# Designing a minibinder against a Rosales disease resistance protein

The binder covers a surface made of a β-strand, its flanking loops and nearby helical patches. This surface belongs to the target, a disease resistance protein from the plant order Rosales.

Target sequence: MSLLSDEAFPSMESLSGCHLLSKLVVEGKLQEDIRSRHSILHFLPESLAKLVLIRSEIKQDPMAILERLPNLRFLQLHNSYTGSKMVCSAHGFPKLETLKLISLFDVEEWNVKENSMPSLKILHIEGMRKLSLIPKGLKFVTTLRELSIRFMSQSFVDRIRVNEVGIEGEDLYKVRHVPSISFSSTYN

Starting binder, 91 residues: DDSILLQLLAGDWESADVDIVVYDEDSTPENPLKYERKTGLTKEEVAEILNEALEEGEARITFEDDKLTISPLEPDEDGIFLLFEFTRKSN

The two are predicted to dock like this:
Amino acid sequence: MSLLSDEAFPSMESLSGCHLLSKLVVEGKLQEDIRSRHSILHFLPESLAKLVLIRSEIKQDPMAILERLPNLRFLQLHNSYTGSKMVCSAHGFPKLETLKLISLFDVEEWNVKENSMPSLKILHIEGMRKLSLIPKGLKFVTTLRELSIRFMSQSFVDRIRVNEVGIEGEDLYKVRHVPSISFSSTYN
Amino acid sequence: DDSILLQLLAGDWESADVDIVVYDEDSTPENPLKYERKTGLTKEEVAEILNEALEEGEARITFEDDKLTISPLEPDEDGIFLLFEFTRKSN
Repeated sequence: MSLLSDEAFPSMESLSGCHLLSKLVVEGKLQEDIRSRHSILHFLPESLAKLVLIRSEIKQDPMAILERLPNLRFLQLHNSYTGSKMVCSAHGFPKLETLKLISLFDVEEWNVKENSMPSLKILHIEGMRKLSLIPKGLKFVTTLRELSIRFMSQSFVDRIRVNEVGIEGEDLYKVRHVPSISFSSTYN
Repeated sequence: DDSILLQLLAGDWESADVDIVVYDEDSTPENPLKYERKTGLTKEEVAEILNEALEEGEARITFEDDKLTISPLEPDEDGIFLLFEFTRKSN
């Protein structure tokens, strides 16, 4: 193990090794220095293919920054963002295949613009207590193959399924193209 | 420097001690395969260790209180798991 050798630790010039980073899991509060106008998310390398953020306490919409990552294929936000709105822009997340939104308790509105997430295959929405509506723009995400809904209110679920008597929910049209839609742990 | 590593260390990381822990499949937290401790690391020395760990291409980073932990996501091909735990020193 090179880090346990008798040799001195690498110099600051070897920080370029961050360009090899493909998968990163970060747990804990991320700094957002408004005075410097830099979010730590701006420093994520373009090589990054998988990102998981856990309990990050981010105040500004992380989608605006993360959607620019050219090689990102997997994004999980778990109790990581405390704002009320998220926006996925047109042409954002060009290679994203899996998106997991978990326990974003304060998000009330999630907007997906047409042509956003053109490669998305798997969407998981879990424990988003204040989200009342799935995004209308999901109707344009024709690559979506699996939609997983967990720990969402019965009212949210009822809008995107056919009930026991055959009545279609008002939001079903947004996801009718998705071959696999699953619900678990729905609450009232 | 605008590297992600230095941004992660922003704030009160003037010096730190590091615990370098190696686990194998038979290890427990109390009984690792190998343990080493280095003291009095500068912020630059901490950044160098973090950068070398990130050169493996995959990392888990955890912040909690005065501790920063970095490790791979999974054991390597030989079942070895290298973990660094930095404990910052207050002024």

Every structure and every effect on binding described here is computed rather than measured.

At the start, the binder's third strand pairs with target Lys23 to Glu27 through backbone hydrogen bonds, while its first two helices rest on the surrounding surface. Each round makes substitutions in the working design, the best binder so far.

## The paired strand and a strand outside it

Round 1. Does p.Glu58Tyr enhance binding to the target?

Result: No, it reduces predicted binding. Tyrosine still lies against target Lys23 but cannot form glutamate's salt bridge. Losing that charge pair probably outweighs a new contact between binder Gln7 and target Ser39.

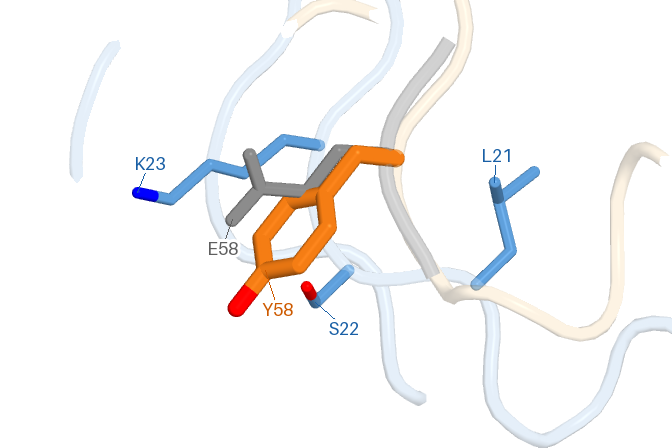
Close-up of p.Glu58Tyr, with the old side chain gray, the new one orange, and target Leu21, Ser22 and Lys23 blue. Each close-up shows one of several predicted models, with close polar atoms joined by dashes; some don't hold up in repeat predictions, and the text doesn't count them.

Round 2. Would p.Ile61Thr strengthen the binder's grip?

Result: No, the modelled grip weakens greatly. Threonine keeps the strand pairing and adds a hydrogen bond to the backbone of target Val25, but gives up isoleucine's contact with target Leu24. Binder Leu5 also leaves target Leu15. Hydrophobic packing seems worth more here than an extra polar bond.

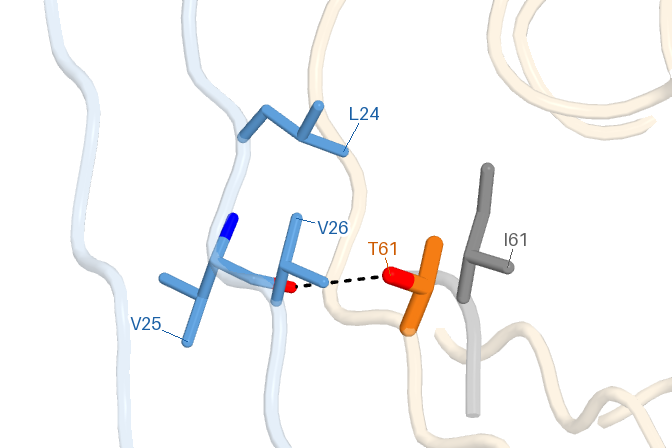
The p.Ile61Thr site beside target Leu24, Val25 and Val26.

Round 3. True or false: p.Lys38Phe would outperform the working design.

Result: True, it is predicted to bind better, and Phe38 is carried forward. Neither residue at this second-strand position touches the target steadily. The binder shifts, losing contacts with target Leu3 and Leu4, so the contacts do not explain the gain.

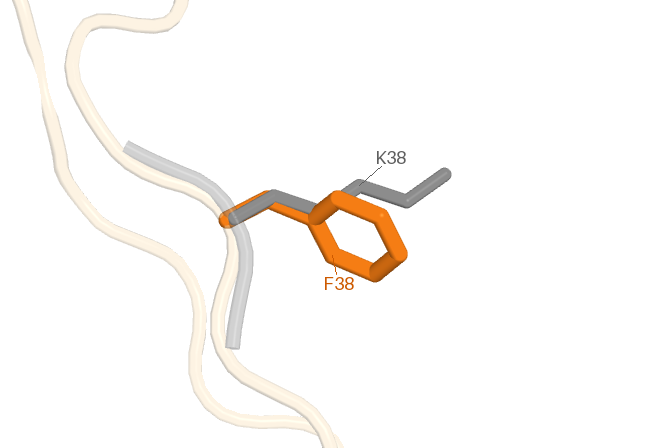
The p.Lys38Phe site, with the old binder laid onto the new pose and no target residue close enough to draw.

## The first helix and the strand edge

Round 4. Does combining p.Leu5Trp, p.Gln7Trp, p.Leu8Ile and p.Glu58Trp enhance binding?

Result: No, predicted binding falls sharply. Beforehand, binder Leu5 meets target Leu15, Gln7 meets target Phe43, Leu8 grazes target Ile40, and Glu58 forms its salt bridge. The variant cannot be placed reliably. Bulky tryptophans may crowd the interface, but no single substitution can be blamed.

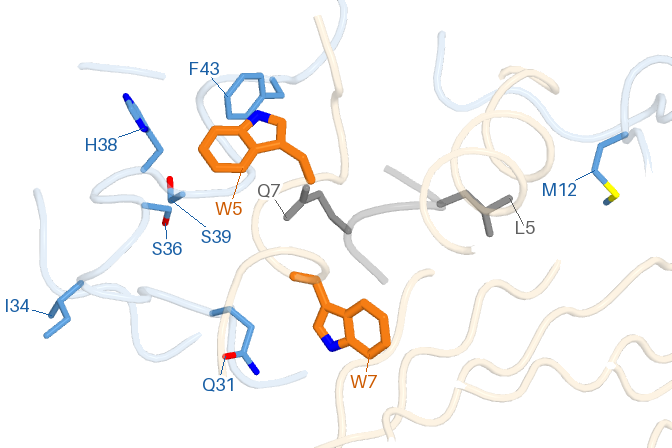
The p.Gln7Trp and p.Leu5Trp sites with target Met12, Gln31, Ile34, Ser36, His38, Ser39 and Phe43.

Round 5. Would p.Asn51Asp, p.Arg60Lys, p.Ile61Pro and p.Phe63Met together strengthen the grip?

Result: No, the expected grip is far weaker. The original residues contact target Leu15, Leu24 to Glu27, and Leu30, whereas the variant has no dependable pose. Proline lacks the backbone NH used in strand pairing, making it a plausible but untested cause.

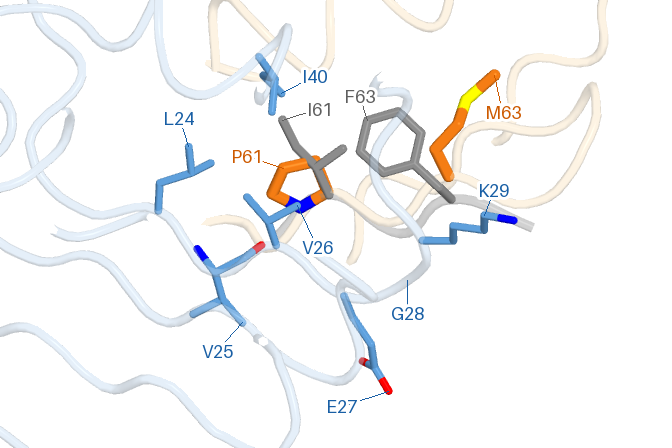
The p.Phe63Met and p.Ile61Pro sites, laid onto the earlier pose, near target Leu24 to Lys29 and Ile40.

Round 6. True or false: p.Asp2Asn would outperform the working design.

Result: False, the two roughly tie in the prediction, so Asp2 stays. Aspartate rests against target Phe43, while its neutral counterpart only brushes it, suggesting that this contact contributes little.

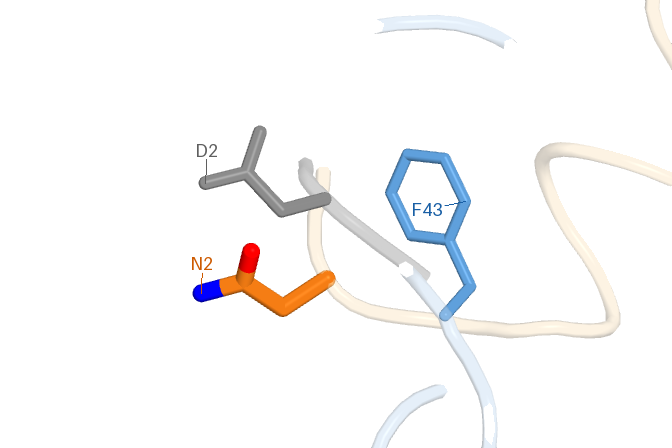
The p.Asp2Asn site near target Phe43.

Round 7. Does p.Gly57Phe enhance binding?

Result: No, it reduces computed binding. This loop position keeps its backbone pairing with target Ser22 and Lys23 but loses a further hydrogen bond to that serine. Binder Leu73 also parts from target Lys23. Glycine's flexibility may suit the turn into the strand.

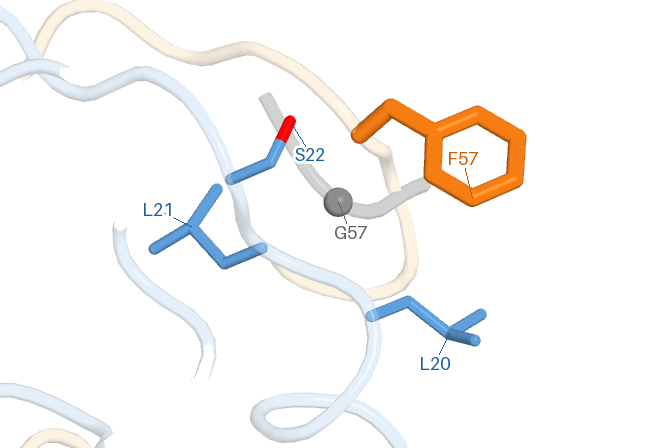
The p.Gly57Phe site beside target Leu20, Leu21 and Ser22.

Round 8. Would p.Ile4Thr, p.Leu8Ile, p.Leu54Phe and p.Glu58Val together strengthen the grip?

Result: No, the modelled grip is much weaker, and the binder sits differently. Position 4 loses target Cys18 and Ile40, and position 54 loses its faint contacts. Position 8 moves from grazing target Ile40 to meeting target Ser14 and Gly17. Val58 touches target Lys23 without a salt bridge. These effects cannot be separated.

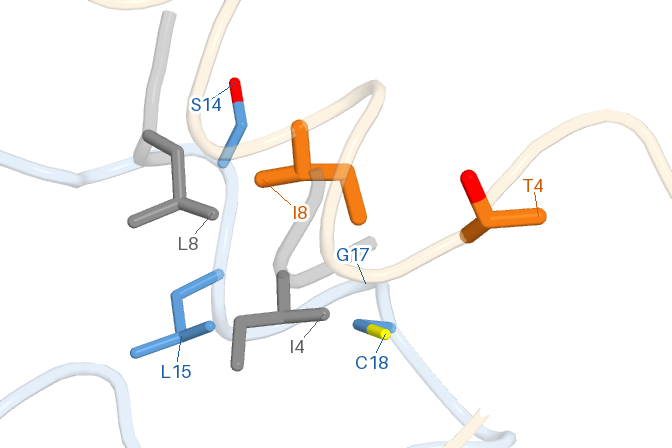
The p.Ile4Thr and p.Leu8Ile sites with target Ser14, Leu15, Gly17 and Cys18, the old binder laid onto the new pose.

Round 9. True or false: p.Ile4Pro would outperform the working design.

Result: True, predicted binding improves, and Pro4 is kept. Position 4 trades target Cys18 and Ile40 for Phe43. As the pose shifts, binder Leu5, Leu6 and Leu8 reach target Ile40, Cys18 and His38, respectively. The helix loses contacts with target Leu15 and Met12, and binder Gln7 leaves target Phe43. Proline is often tolerated in a helix's first turn and packs well against aromatic rings, which may favor this seating.

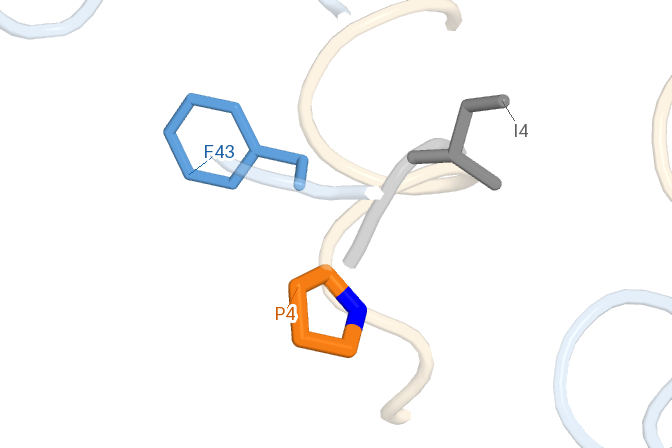
The p.Ile4Pro site beside target Phe43, with the old binder laid onto the new pose.

## The sheet and its neighboring helices and loops

Round 10. Does p.Glu85Thr enhance binding?

Result: No, computed binding drops steeply, and the binder adopts a different pose. Neither side chain at this fifth-strand position contacts the target consistently, leaving the loss unexplained.

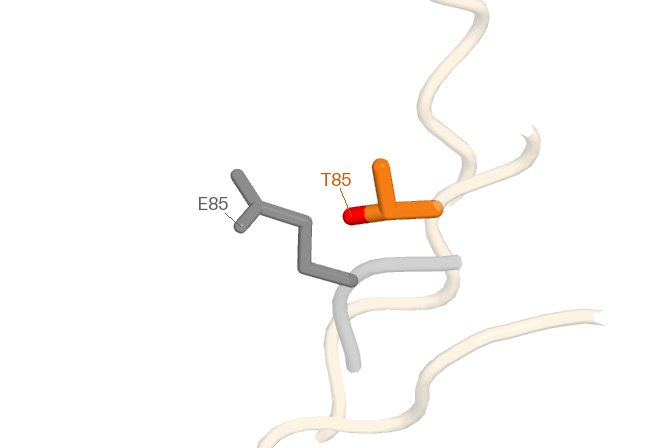
The p.Glu85Thr site, with the old binder laid onto the new pose and no target residue within drawing range.

Round 11. Would p.Ala59Val strengthen the grip?

Result: No, the predicted grip weakens greatly. Valine preserves the backbone bonds to target Lys23 and Val25 and adds packing against target Leu21 and Leu24. However, the binder shifts, and its first helix loses contacts with target Ile40, Cys18 and His38. In this design, the added bulk may unseat that helix.

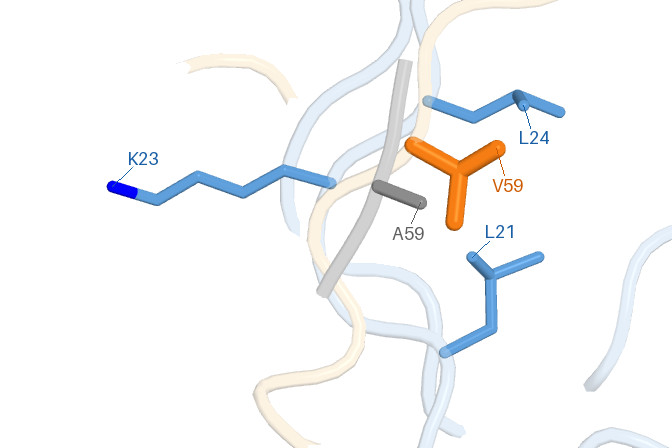
The p.Ala59Val site with target Leu21, Lys23 and Leu24, the old binder laid onto the new pose.

Round 12. True or false: combining p.Glu48Lys, p.Asn51Gln, p.Glu58Ala and p.Leu73Ala would outperform the working design.

Result: False, it is predicted to underperform by a wide margin. In a shifted pose, position 48 goes from grazing target Met12 to packing against it and Phe9. Position 51 moves its hydrogen bond from the backbone of target Gly17 to that of Ser14. Ala58 lacks the salt bridge, and Ala73 no longer reaches target Lys23 or Val25. These losses may outweigh the gains, though none is isolated.

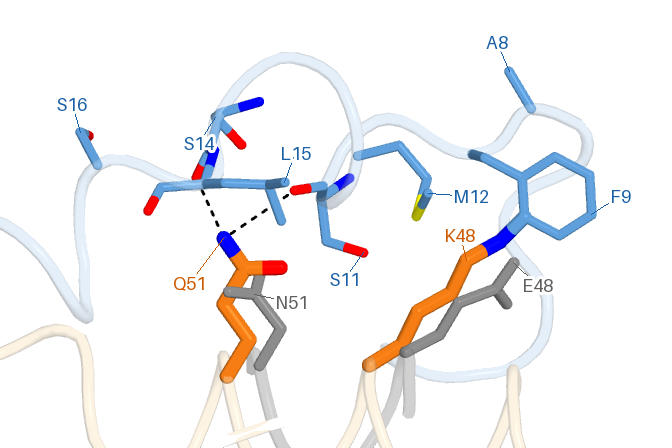
The p.Asn51Gln and p.Glu48Lys sites near target residues including Phe9, Met12 and Ser14.

Round 13. Does combining p.Asp2Asn, p.Glu56Gly, p.Ala59Val and p.Ile61Leu enhance binding?

Result: Yes, it enhances predicted binding, and all four are carried forward. Position 2 exchanges a glancing contact with target His19 for a hydrogen bond to the backbone of target Leu21. Position 56 has no lasting contact before or after. Val59 and Leu61 maintain the strand pairing, with Leu61 still against target Leu24. The pose shifts, costing the salt bridge to target Lys23 and binder Leu6's contact with target Cys18.

Alone, p.Asp2Asn ties in an earlier design and p.Ala59Val fares far worse, so their effects probably depend on context. No one substitution earns the credit.

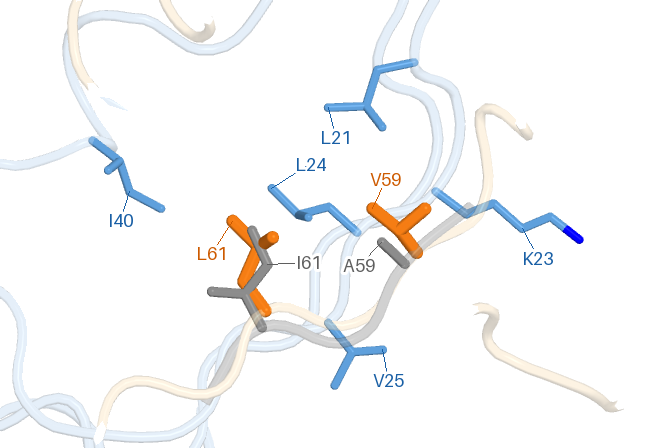
The p.Ile61Leu and p.Ala59Val sites with target Leu21, Lys23, Leu24, Val25 and Ile40.

Round 14. Would p.Ile80Leu strengthen the grip?

Result: No, modelled binding stays roughly level, and Ile80 remains. This fits a conservative swap at a loop position where neither residue steadily touches the target.

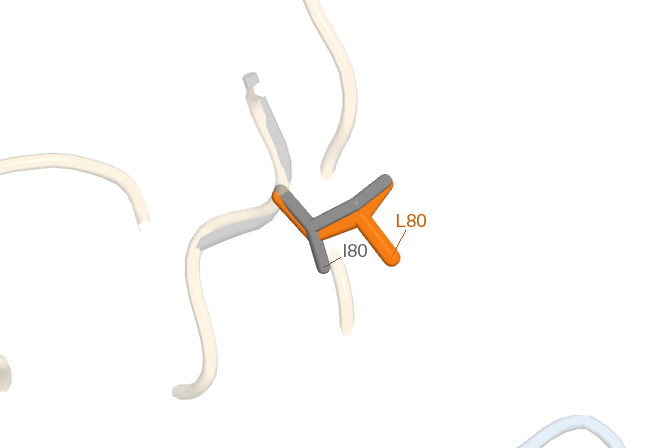
The p.Ile80Leu site, with the old binder laid onto the new pose and no target residue near enough to show.

Round 15. True or false: p.Leu8Ala would outperform the working design.

Result: False, the two are predicted to roughly tie, so Leu8 stays. In a shifted pose, alanine keeps contact with target Phe43 but loses Ile40. Leucine's extra reach appears dispensable.

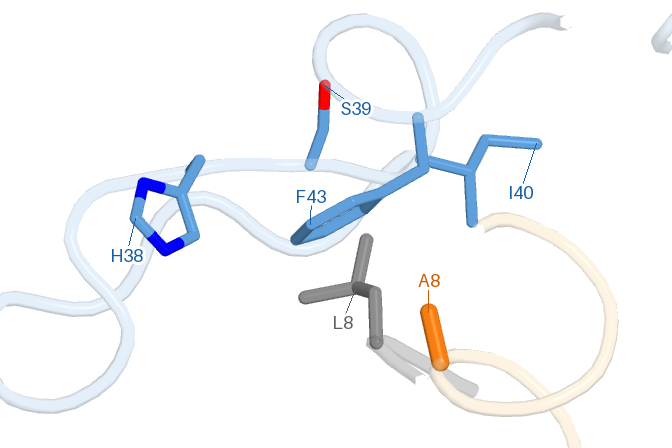
The p.Leu8Ala site beside target His38, Ser39, Ile40 and Phe43.

## The whole interface

The best design comes from round 13 and is predicted to bind far better than the start, with a confidently modelled interface. It carries p.Asp2Asn, p.Ile4Pro, p.Lys38Phe, p.Glu56Gly, p.Ala59Val and p.Ile61Leu.

Final sequence: DNSPLLQLLAGDWESADVDIVVYDEDSTPENPLKYERFTGLTKEEVAEILNEALEGGEVRLTFEDDKLTISPLEPDEDGIFLLFEFTRKSN

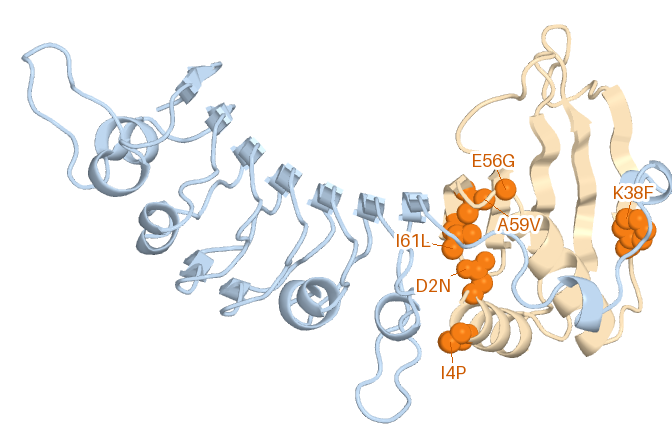
The final complex, with the target pale blue, the binder pale orange and side chains that differ from the start as orange spheres.

The predictions favor a binder whose residues 57 to 63 pair with the backbone of target Ser22 to Glu27. They prefer glycine at 57 and a hydrophobic isoleucine or leucine at 61, against target Leu24. Binder Phe63 covers target Val26 and Leu30, Arg60 forms a salt bridge with target Glu27, and Leu73 meets target Val25, although none of these is tested alone. Glutamate remains the preferred residue at 58, even though the final pose lacks its salt bridge.

Around this strand, the models favor nonpolar contacts: binder Pro4 against target Phe43, Leu5 against target Ile40, and Phe38, which ends up against target Leu4. They disfavor threonine at 61, a bulky ring at 57, threonine at 85, valine at 59 without its accompanying substitutions and, less certainly, proline within the paired strand or several tryptophans at once.